# Antibody interface replacements against ThiS

The starting design was an antibody Fv, with heavy (HC) and light (LC) variable domains, set against the sulfur carrier protein ThiS from Cellvibrionales. Every structure and binding effect described here was computed, not measured.

Target: MIALYINGRQESVAAGSSVADLLRQLAADEAVVVAVNEQFVPRNLHREQLLQAGDQVELLSPMEGG

Starting design: VH: QVQLQETGGGLVQPGASMKLSCKASGFTIDNYYMYWVRQRPGQGLEWVAWILARSGATDYNDKVKGRATITRDTSSNTAYLQMSSLTSEDTAVYYCARISMYGGYWGQGTTVTVSS VL: DIVLTQTPLTLPVSPGQRATISCRASQSLLYNSYNFLQWYQQKPGQPPKLLVYWASKLASGVPARFSGSGSGTDFTLTIHPVEPEDFATYFCQQFYTYPLTFGGGTKLEIK

This is the structural model for those sequences.
């Protein structure tokens, strides 16, 4: 398990988890926008972007009226 | 504070190689995608290469693919761009950057001039 | 690759006036209610400085006289009122897909 931050809240995920694995674990909308350490992770890289301890992950859901 | 410093520019002959360095301070490059972006005289910005330093994953602009290599040295917190077979089309200011959704950190740039 | 076309190439304005700069993308930059477009300011001999992200959000420390608008393929940067320090070149950049690409730039010049 590694500790990281999701929208400012500390969470634990299995070591070696990708962004795609994280979204599945959270049952997040597949359309969510993901940033790691303030850098956008394109959807085609969700399976390739591995997470590490201390990562700052932002999940940006669709905005109402946006 | 985040700082980036490029070095390694200068006058080079057509057909030669170059190696540019980007020293980072105030953050650990392993946690970020690091970019090389260039600007030819009188023209706009053009990405050259990026690296996700933690994994070594890279990609290159088609104009430099096959003759460019982006690398990093974690112990010195430095990213590198090596290019070979230089032509006058490679004459530019080369920036390294940590481009984010909320702010960009750019170095001062290093000028490469490929003279005939 | 996504092509970003900026107009005009050169924009002469007087201080105190409104400047309007356009960026058109070759495909939509809208995904999940977010527009993946940023605006940068670049002065001679300096690296670019981020002004606007998500098409309309001002970056930290950017004066309120700057604003971004638009969605999909058509985006606008507005400066009102133009101040003497605003004479520079402005670039749009897309963050929708790789490779990341930049517009050709608009040079804001004193009239």
């Amino acid at each position: 398990m590694i500790a990281l931050y999701i929208n400012g809240r500390q969470e634990s995920v299995a070591a070696g988890s990708s962004v795609a694995d994280l979204l599945r674990q959270l049952a997040a909308d597949e359309a969510v926008v993901v940033a790691v350490n303030e850098q956008f992770v394109p959807r085609n890289l969700h399976r390739e972007q591995l997470l590490q301890a201390g990562d700052q992950v932002e999940l940006l859901s669709p905005m109402e009226g946006g | 504070q985040v700082q980036l410093q490029e070095t390694g520019g200068g006058l080079v002959q057509p057909g030669a190689s170059m190696k540019l360095s980007c020293k980072a301070s105030g953050f650990t490059i392993d946690n970020y995608y690091m970019y090389w972006v260039r600007q030819r005289p009188g023209q706009g910005l053009e990405w050259v290469a990026w690296i996700l330093a933690r994994s070594g994953a890279t990609d290159y602009n088609d104009k430099v693919k096959g003759r460019a290599t982006i690398t990093r040295d974690t112990s010195s917190n430095t990213a590198y761009l090596q290019m070979s077979s230089l032509t006058s089309e490679d004459t530019a200011v080369y920036y390294c950057a940590r481009i984010s959704m909320y702010g960009g950190y750019w170095g001062q740039g290093t000028t490469v001039t490929v003279s005939s | 690759d996504i092509v970003l076309t900026q107009t005009p190439l050169t924009l002469p304005v007087s201080p105190g006036q409104r400047a309007t700069i356009s960026c058109r993308a070759s495909q939509s930059l809208l995904y999940n209610s977010y527009n993946f477009l940023q605006w940068y300011q670049q002065k001679p001999g300096q690296p670019p400085k981020l002004l606007v992200y998500w098409a309309s959000k001002l970056a930290s420390g950017v004066p309120a006289r700057f604003s971004g608008s638009g969605s999909g393929t058509d985006f606008t940067l507005t400066i009102h009122p133009v101040e003497p320090e605003d004479f520079a070149t402005y670039f749009c950049q897309q963050f929708y897909t790789y490779p990341l690409t930049f517009g050709g730039g608009t040079k804001l010049e004193i009239k």

Numbering ran sequentially along each chain. HC Met101 paired its backbone with target Glu38 and lay against Ala35 and Phe40, while HC Tyr33 and Arg54 reached target Gln49 and Asp55, respectively. LC aromatic residues covered target Val33, Phe40, Pro42 and Leu60. This design was the first template, meaning the best design so far, on which each step was built.

## Step 1

The variant with LC phenylalanine 36 to leucine and LC tyrosine 98 to tryptophan underperformed the template in predicted binding. Leucine kept target Phe40 but no longer reached Val33, and tryptophan lost the tyrosine's contact with target Pro42. HC hydrogen bonds to target Gln39 and Leu50 also disappeared, suggesting a wider disturbance.

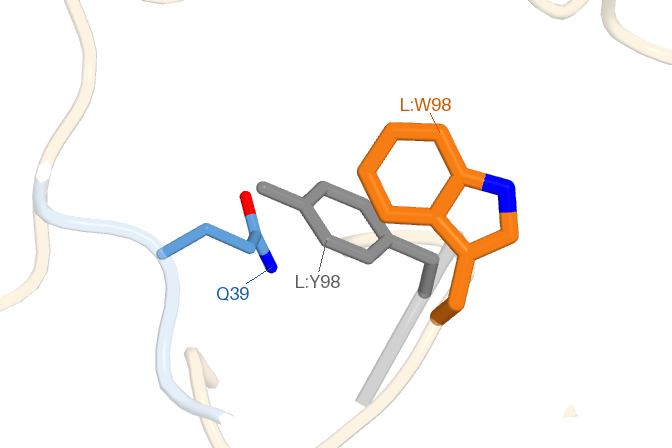
LC tyrosine 98 (gray) to tryptophan (orange), with target Gln39 (blue) and the old binder laid onto the new pose. The close-ups each come from a single predicted structure, whose polar contacts are dashed; only those that persist from model to model count as bonds in the text.

## Step 2

HC tyrosine 102 to arginine and LC asparagine 32 to serine were evaluated, and the resulting binder was predicted to be about as tight as the template, which stayed. Arginine exchanged tyrosine's packing on target Glu38 and Glu58, and its Glu58 hydrogen bond, for a Glu58 salt bridge. Serine kept target Pro62 and hydrogen-bonded to the Ala31 backbone. Lost packing by LC Ser33 and Trp54 may have offset these gains.

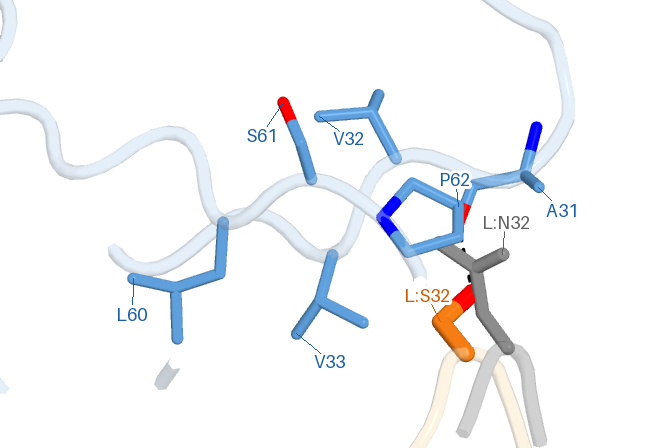
LC asparagine 32 to serine, with target Ala31 and Pro62.

## Step 3

In the variant with HC tyrosine 102 to arginine and LC phenylalanine 36 to isoleucine, the modelled hold on the target was far weaker. No reliable pose emerged. Since the arginine had been tolerated in step 2, suspicion fell on isoleucine, whose branched shape may have fitted target Val33 and Phe40 poorly.

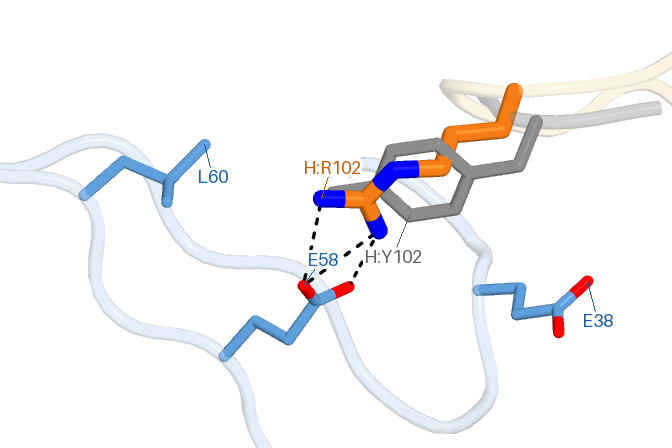
HC tyrosine 102 to arginine, with target Glu38, Glu58 and Leu60.

## Step 4

When HC serine 100 to histidine and HC tyrosine 102 to valine were introduced, the design was predicted to bind far worse. It could not be placed with confidence. Valine could not supply tyrosine's hydrogen bond to target Glu58, and histidine might have crowded target Glu38, where serine had rested.

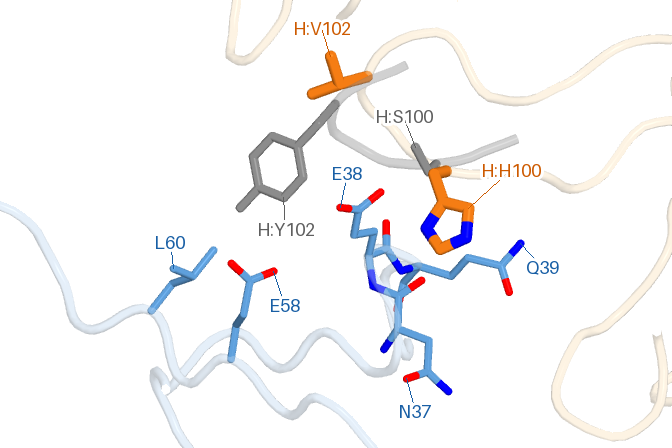
HC serine 100 to histidine and tyrosine 102 to valine, laid onto the earlier pose, with target Glu38 and Glu58.

## Step 5

It seemed that HC serine 100 to alanine, LC tyrosine 31 to glutamate and LC phenylalanine 36 to methionine, placed in the template, were unfavorable to predicted binding. Alanine preserved the contact with target Glu38. Glutamate gave up target Ala31 but formed a salt bridge with Arg43, while methionine held target Phe40 and lost Val33. The reduced packing may have outweighed the new charge pair.

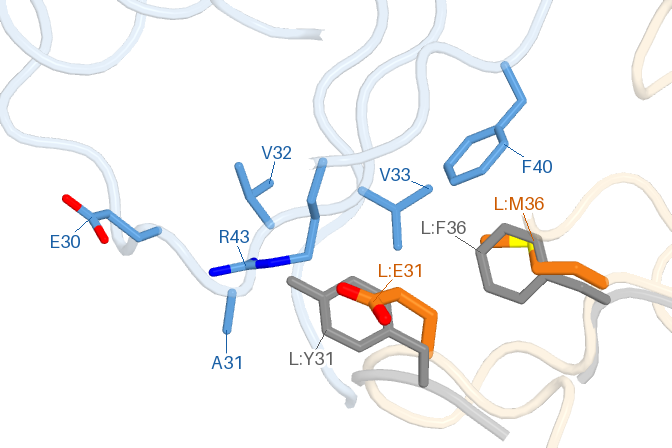
LC tyrosine 31 to glutamate and phenylalanine 36 to methionine, with target Val33, Phe40 and Arg43.

## Step 6

In comparison to the template, the binder carrying HC serine 55 to glycine, HC tyrosine 102 to arginine and LC asparagine 32 to serine showed a gain in predicted affinity. It became the template.

The salt bridge to target Glu58 and the hydrogen bond to the Ala31 backbone formed as in step 2. Only the glycine distinguished the two variants, so it appeared decisive in this background despite making no lasting contact. Its backbone freedom may have let the loop settle, since nearby HC Leu52 now reached target Glu48.

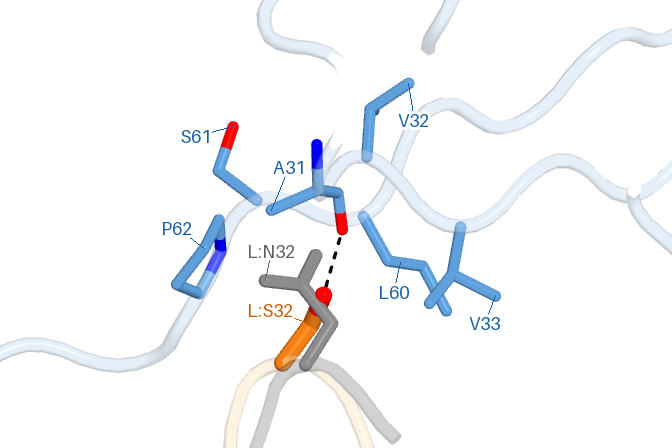
LC asparagine 32 to serine, with target Ala31, Val33 and Pro62.

## Step 7

The variant with LC phenylalanine 36 to tyrosine and LC tyrosine 96 to leucine underperformed the template in computed binding. The new tyrosine still covered target Val33 and Phe40, position 96 stayed marginal, and LC Tyr31 lost a hydrogen bond to the target Glu30 backbone. Placing a hydroxyl against a nonpolar patch may have been costly.

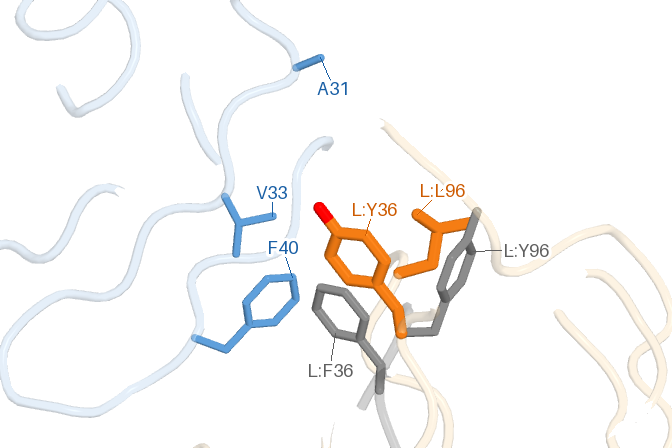
LC phenylalanine 36 to tyrosine and tyrosine 96 to leucine, with target Val33 and Phe40.

## Step 8

HC glycine 103 to serine and LC tyrosine 31 to glutamate were evaluated, and the result was a tighter predicted binder, which became the template. Serine only grazed target Glu38. The tyrosine had lain against target Ala31, Val33 and Arg43, with hydrogen bonds to Arg43 and the Glu30 backbone; glutamate replaced all this with an Arg43 salt bridge. Charge pairing plausibly suited this site, with the loss in step 5 reflecting different accompanying residues, but neither replacement was tested alone.

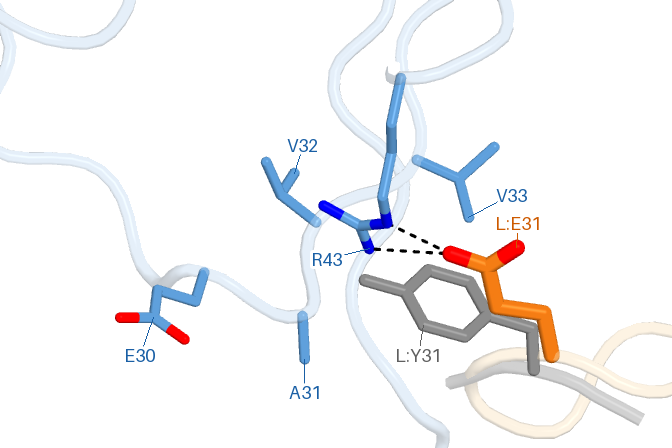
LC tyrosine 31 to glutamate, with target Glu30, Val33 and Arg43.

## Step 9

With HC isoleucine 99 to phenylalanine, HC serine 100 to alanine and LC leucine 100 to tyrosine, the binder's predicted hold was weaker. The HC positions kept their backbone hydrogen bond to target Gln39 and their packing against Glu38. The tyrosine merely brushed target Phe40, and HC Tyr33 lost target Leu45. These small changes did not clearly explain the decline.

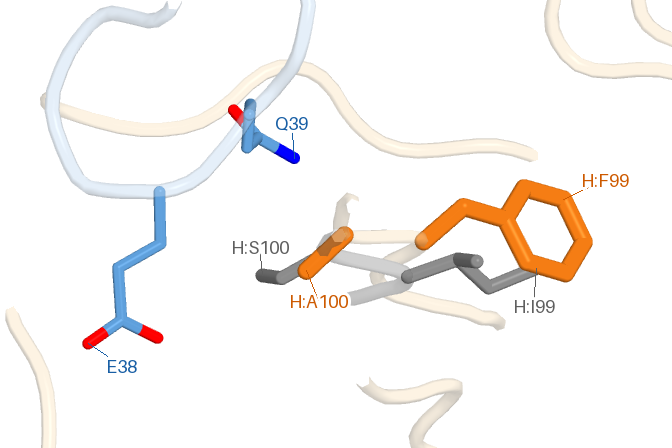
HC isoleucine 99 to phenylalanine and serine 100 to alanine, with target Glu38 and Gln39.

## Step 10

When HC tyrosine 33 to isoleucine and LC threonine 97 to aspartate were introduced, the design was predicted to bind better, and both entered the template. Isoleucine kept the backbone hydrogen bond and packing at target Gln39 but gave up Leu45 and Gln49, and HC Leu52 now lay against that Gln49. Aspartate lightly touched target Pro42 and Asn44, where threonine had made no stable contact. The smaller HC side chain may have made room for its neighbor, though the credit could not be divided.

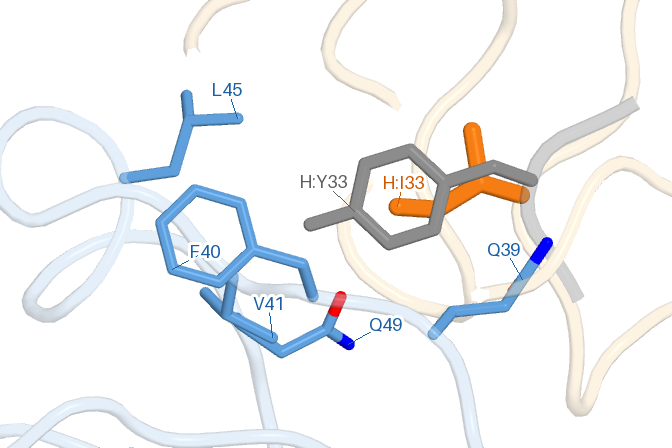
HC tyrosine 33 to isoleucine, with target Gln39, Leu45 and Gln49.

## Step 11

It seemed that HC tyrosine 32 to proline, HC arginine 54 to histidine and HC arginine 102 to leucine were strongly unfavorable to modelled binding. Proline lost most of tyrosine's contact with target Asn37 and Gln39. Histidine hydrogen-bonded to target Gln52 and Asp55, and leucine rested on target Glu38, but the salt bridges to Asp55 and Glu58 were gone. Removing positive charge opposite these acids probably contributed.

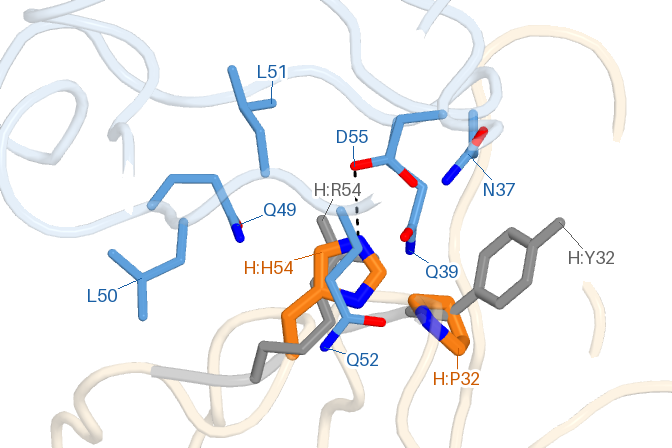
HC tyrosine 32 to proline and arginine 54 to histidine, with target Gln39, Gln52 and Asp55.

## Step 12

Compared with the template, the binder carrying HC isoleucine 99 to phenylalanine and LC phenylalanine 36 to methionine showed essentially no change in predicted affinity, and neither was kept. The hydrogen bond from HC position 99 to target Gln39 used the binder's backbone and survived. Unlike in step 5, methionine reached both target Val33 and Phe40, suggesting that covering this patch mattered more than having a ring.

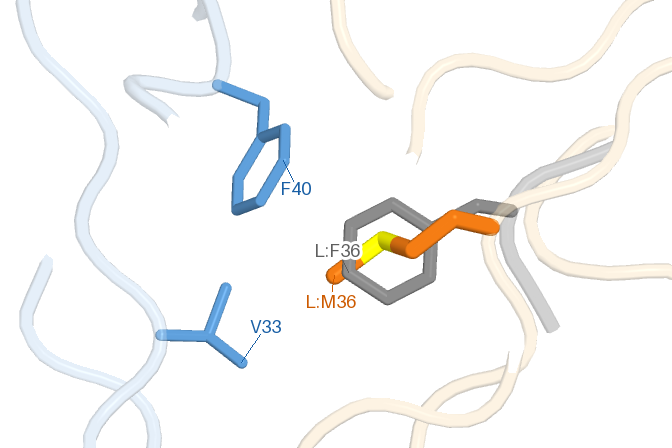
LC phenylalanine 36 to methionine, with target Val33 and Phe40.

## Step 13

The variant with HC arginine 54 to glycine and LC tyrosine 34 to phenylalanine paralleled the template in predicted binding and was not adopted. Glycine lost the salt bridge to target Asp55 and the hydrogen bond to Leu50. Phenylalanine kept target Leu60 and added Val33 and Gly65. That packing, with new hydrogen bonds elsewhere to target Asn37, Asn44 and Gln52, may have compensated.

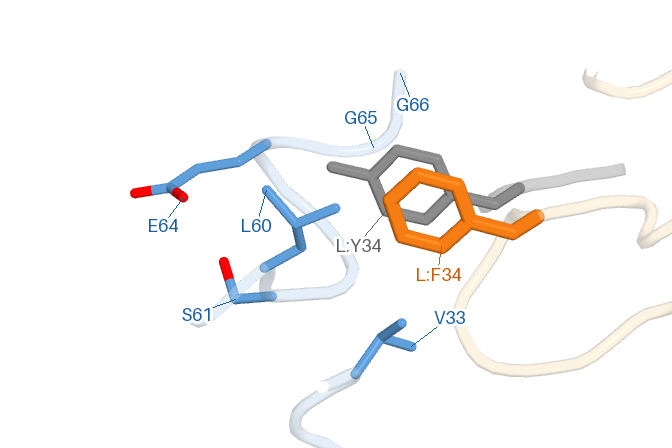
LC tyrosine 34 to phenylalanine, with target Val33, Leu60 and Gly65.

## Step 14

HC asparagine 31 to glycine, HC arginine 102 to tyrosine and LC aspartate 97 to arginine were evaluated, and the result was a looser predicted binder than the template. The restored tyrosine lay against target Glu38 without engaging Glu58. The other two positions were peripheral before and after, making the lost salt bridge the likeliest cause.

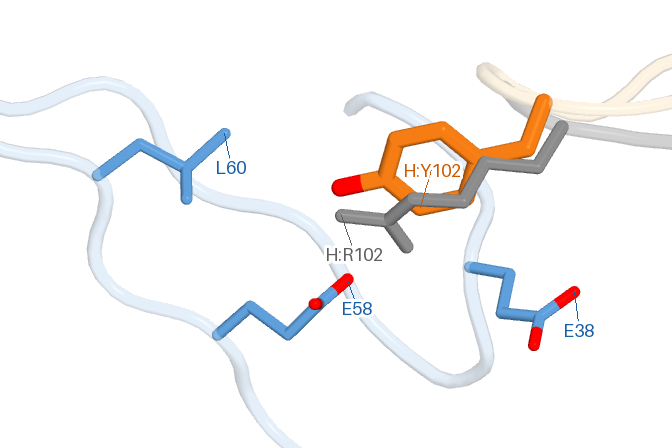
HC arginine 102 to tyrosine, with target Glu38 and Glu58.

## Step 15

In the variant with LC tyrosine 34 to isoleucine and LC tyrosine 96 to glutamate, the computed hold was about unchanged, and the template stayed. Isoleucine met target Leu60 as tyrosine had, so a nonpolar side chain appeared sufficient there. Position 96 still only skimmed target Phe40.

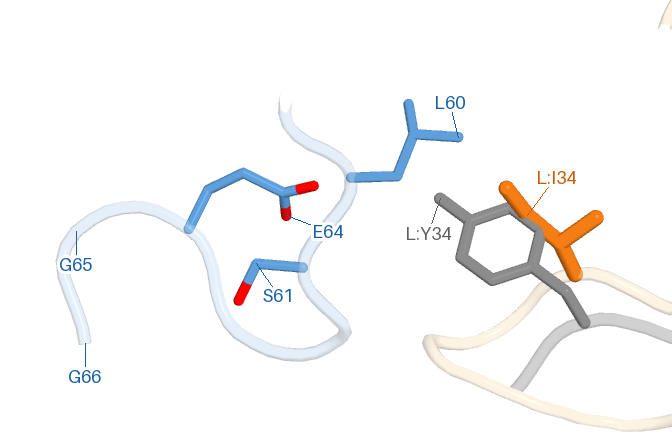
LC tyrosine 34 to isoleucine, with target Leu60 and Ser61.

## Step 16

When HC aspartate 30 to asparagine, HC arginine 98 to tyrosine and LC serine 32 to proline were introduced, the design was predicted to bind worse. Position 30 lost a faint contact with target Gln52, while tyrosine settled against target Gln39. Proline kept target Pro62 but, having no donor, lost serine's hydrogen bond to the Ala31 backbone, a plausible source of the decline.

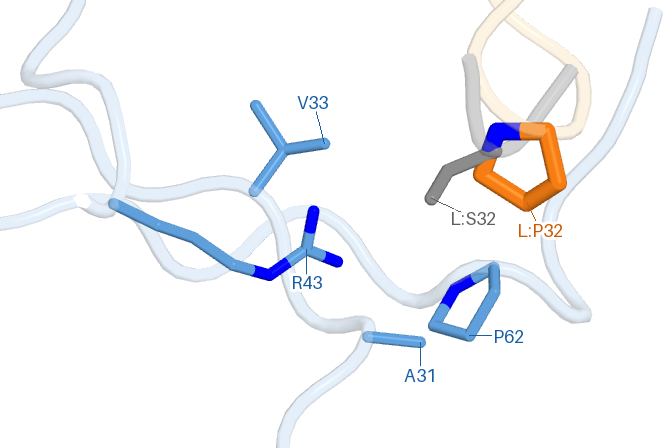
LC serine 32 to proline, with target Ala31 and Pro62.

## Step 17

It seemed that HC leucine 52 to phenylalanine and HC arginine 102 to leucine, placed in the template, were highly unfavorable to predicted binding. Phenylalanine added target Leu45 to the existing Glu48 and Gln49 contacts. Leucine 102 lost the salt bridge to target Glu58 and found no stable partner. As in step 11, leaving that acid unpaired was probably costly, although harm from the larger ring could not be excluded.

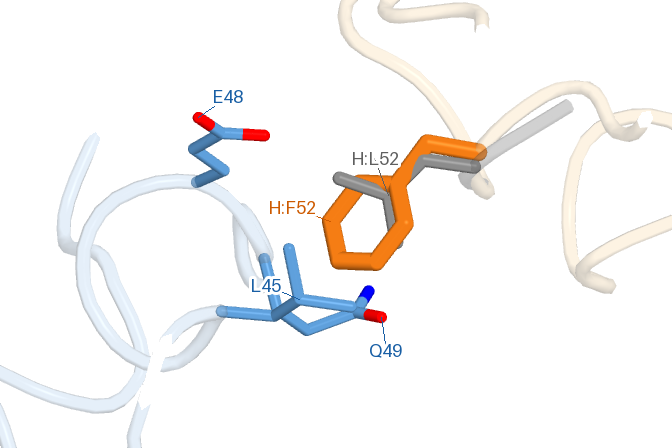
HC leucine 52 to phenylalanine, with target Leu45, Glu48 and Gln49.

## The final design and what the predictions favored

The best design was the template from step 10. Its predicted binding was far better than the starting design's, with moderate confidence in the modelled interface. It carried HC Ile33, Gly55, Arg102 and Ser103, and LC Glu31, Ser32 and Asp97.

Final design: VH: QVQLQETGGGLVQPGASMKLSCKASGFTIDNYIMYWVRQRPGQGLEWVAWILARGGATDYNDKVKGRATITRDTSSNTAYLQMSSLTSEDTAVYYCARISMRSGYWGQGTTVTVSS VL: DIVLTQTPLTLPVSPGQRATISCRASQSLLESSYNFLQWYQQKPGQPPKLLVYWASKLASGVPARFSGSGSGTDFTLTIHPVEPEDFATYFCQQFYDYPLTFGGGTKLEIK

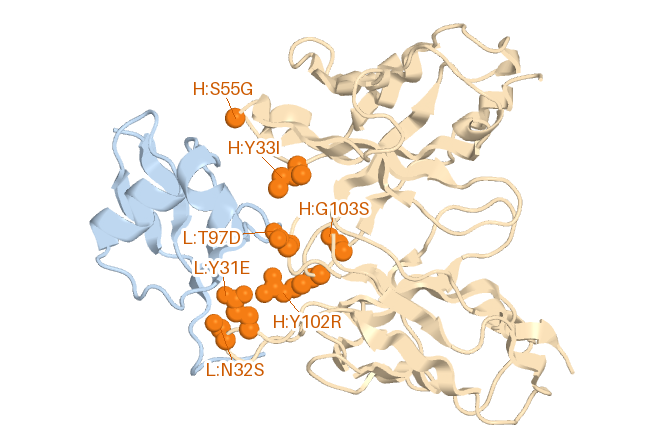
The final complex, with the target pale blue, the binder pale orange and side chains that differ from the start as orange spheres.

The predictions favored a nonpolar center flanked by matched charges. HC Met101 and LC Phe36 and Phe95 gathered around target Phe40, while the backbone at HC positions 33, 99 and 101 held target Glu38 and Gln39. Around them, the favored arrangement had arginine at HC 102 facing target Glu58, glutamate at LC 31 facing target Arg43, and a small hydrogen-bond donor at LC 32 facing target Ala31. Glycine at HC 55 appeared to help indirectly.

LC 34 accepted aromatic or aliphatic side chains against target Leu60, and HC Arg54 could be lost when other contacts formed. Although replacements were made in groups, the predictions argued against valine or leucine at HC 102 and, more tentatively, histidine at HC 100 or proline at LC 32. At LC 36 they disfavored variants with leucine, isoleucine or tyrosine, and favored a nonpolar side chain spanning both target Val33 and Phe40.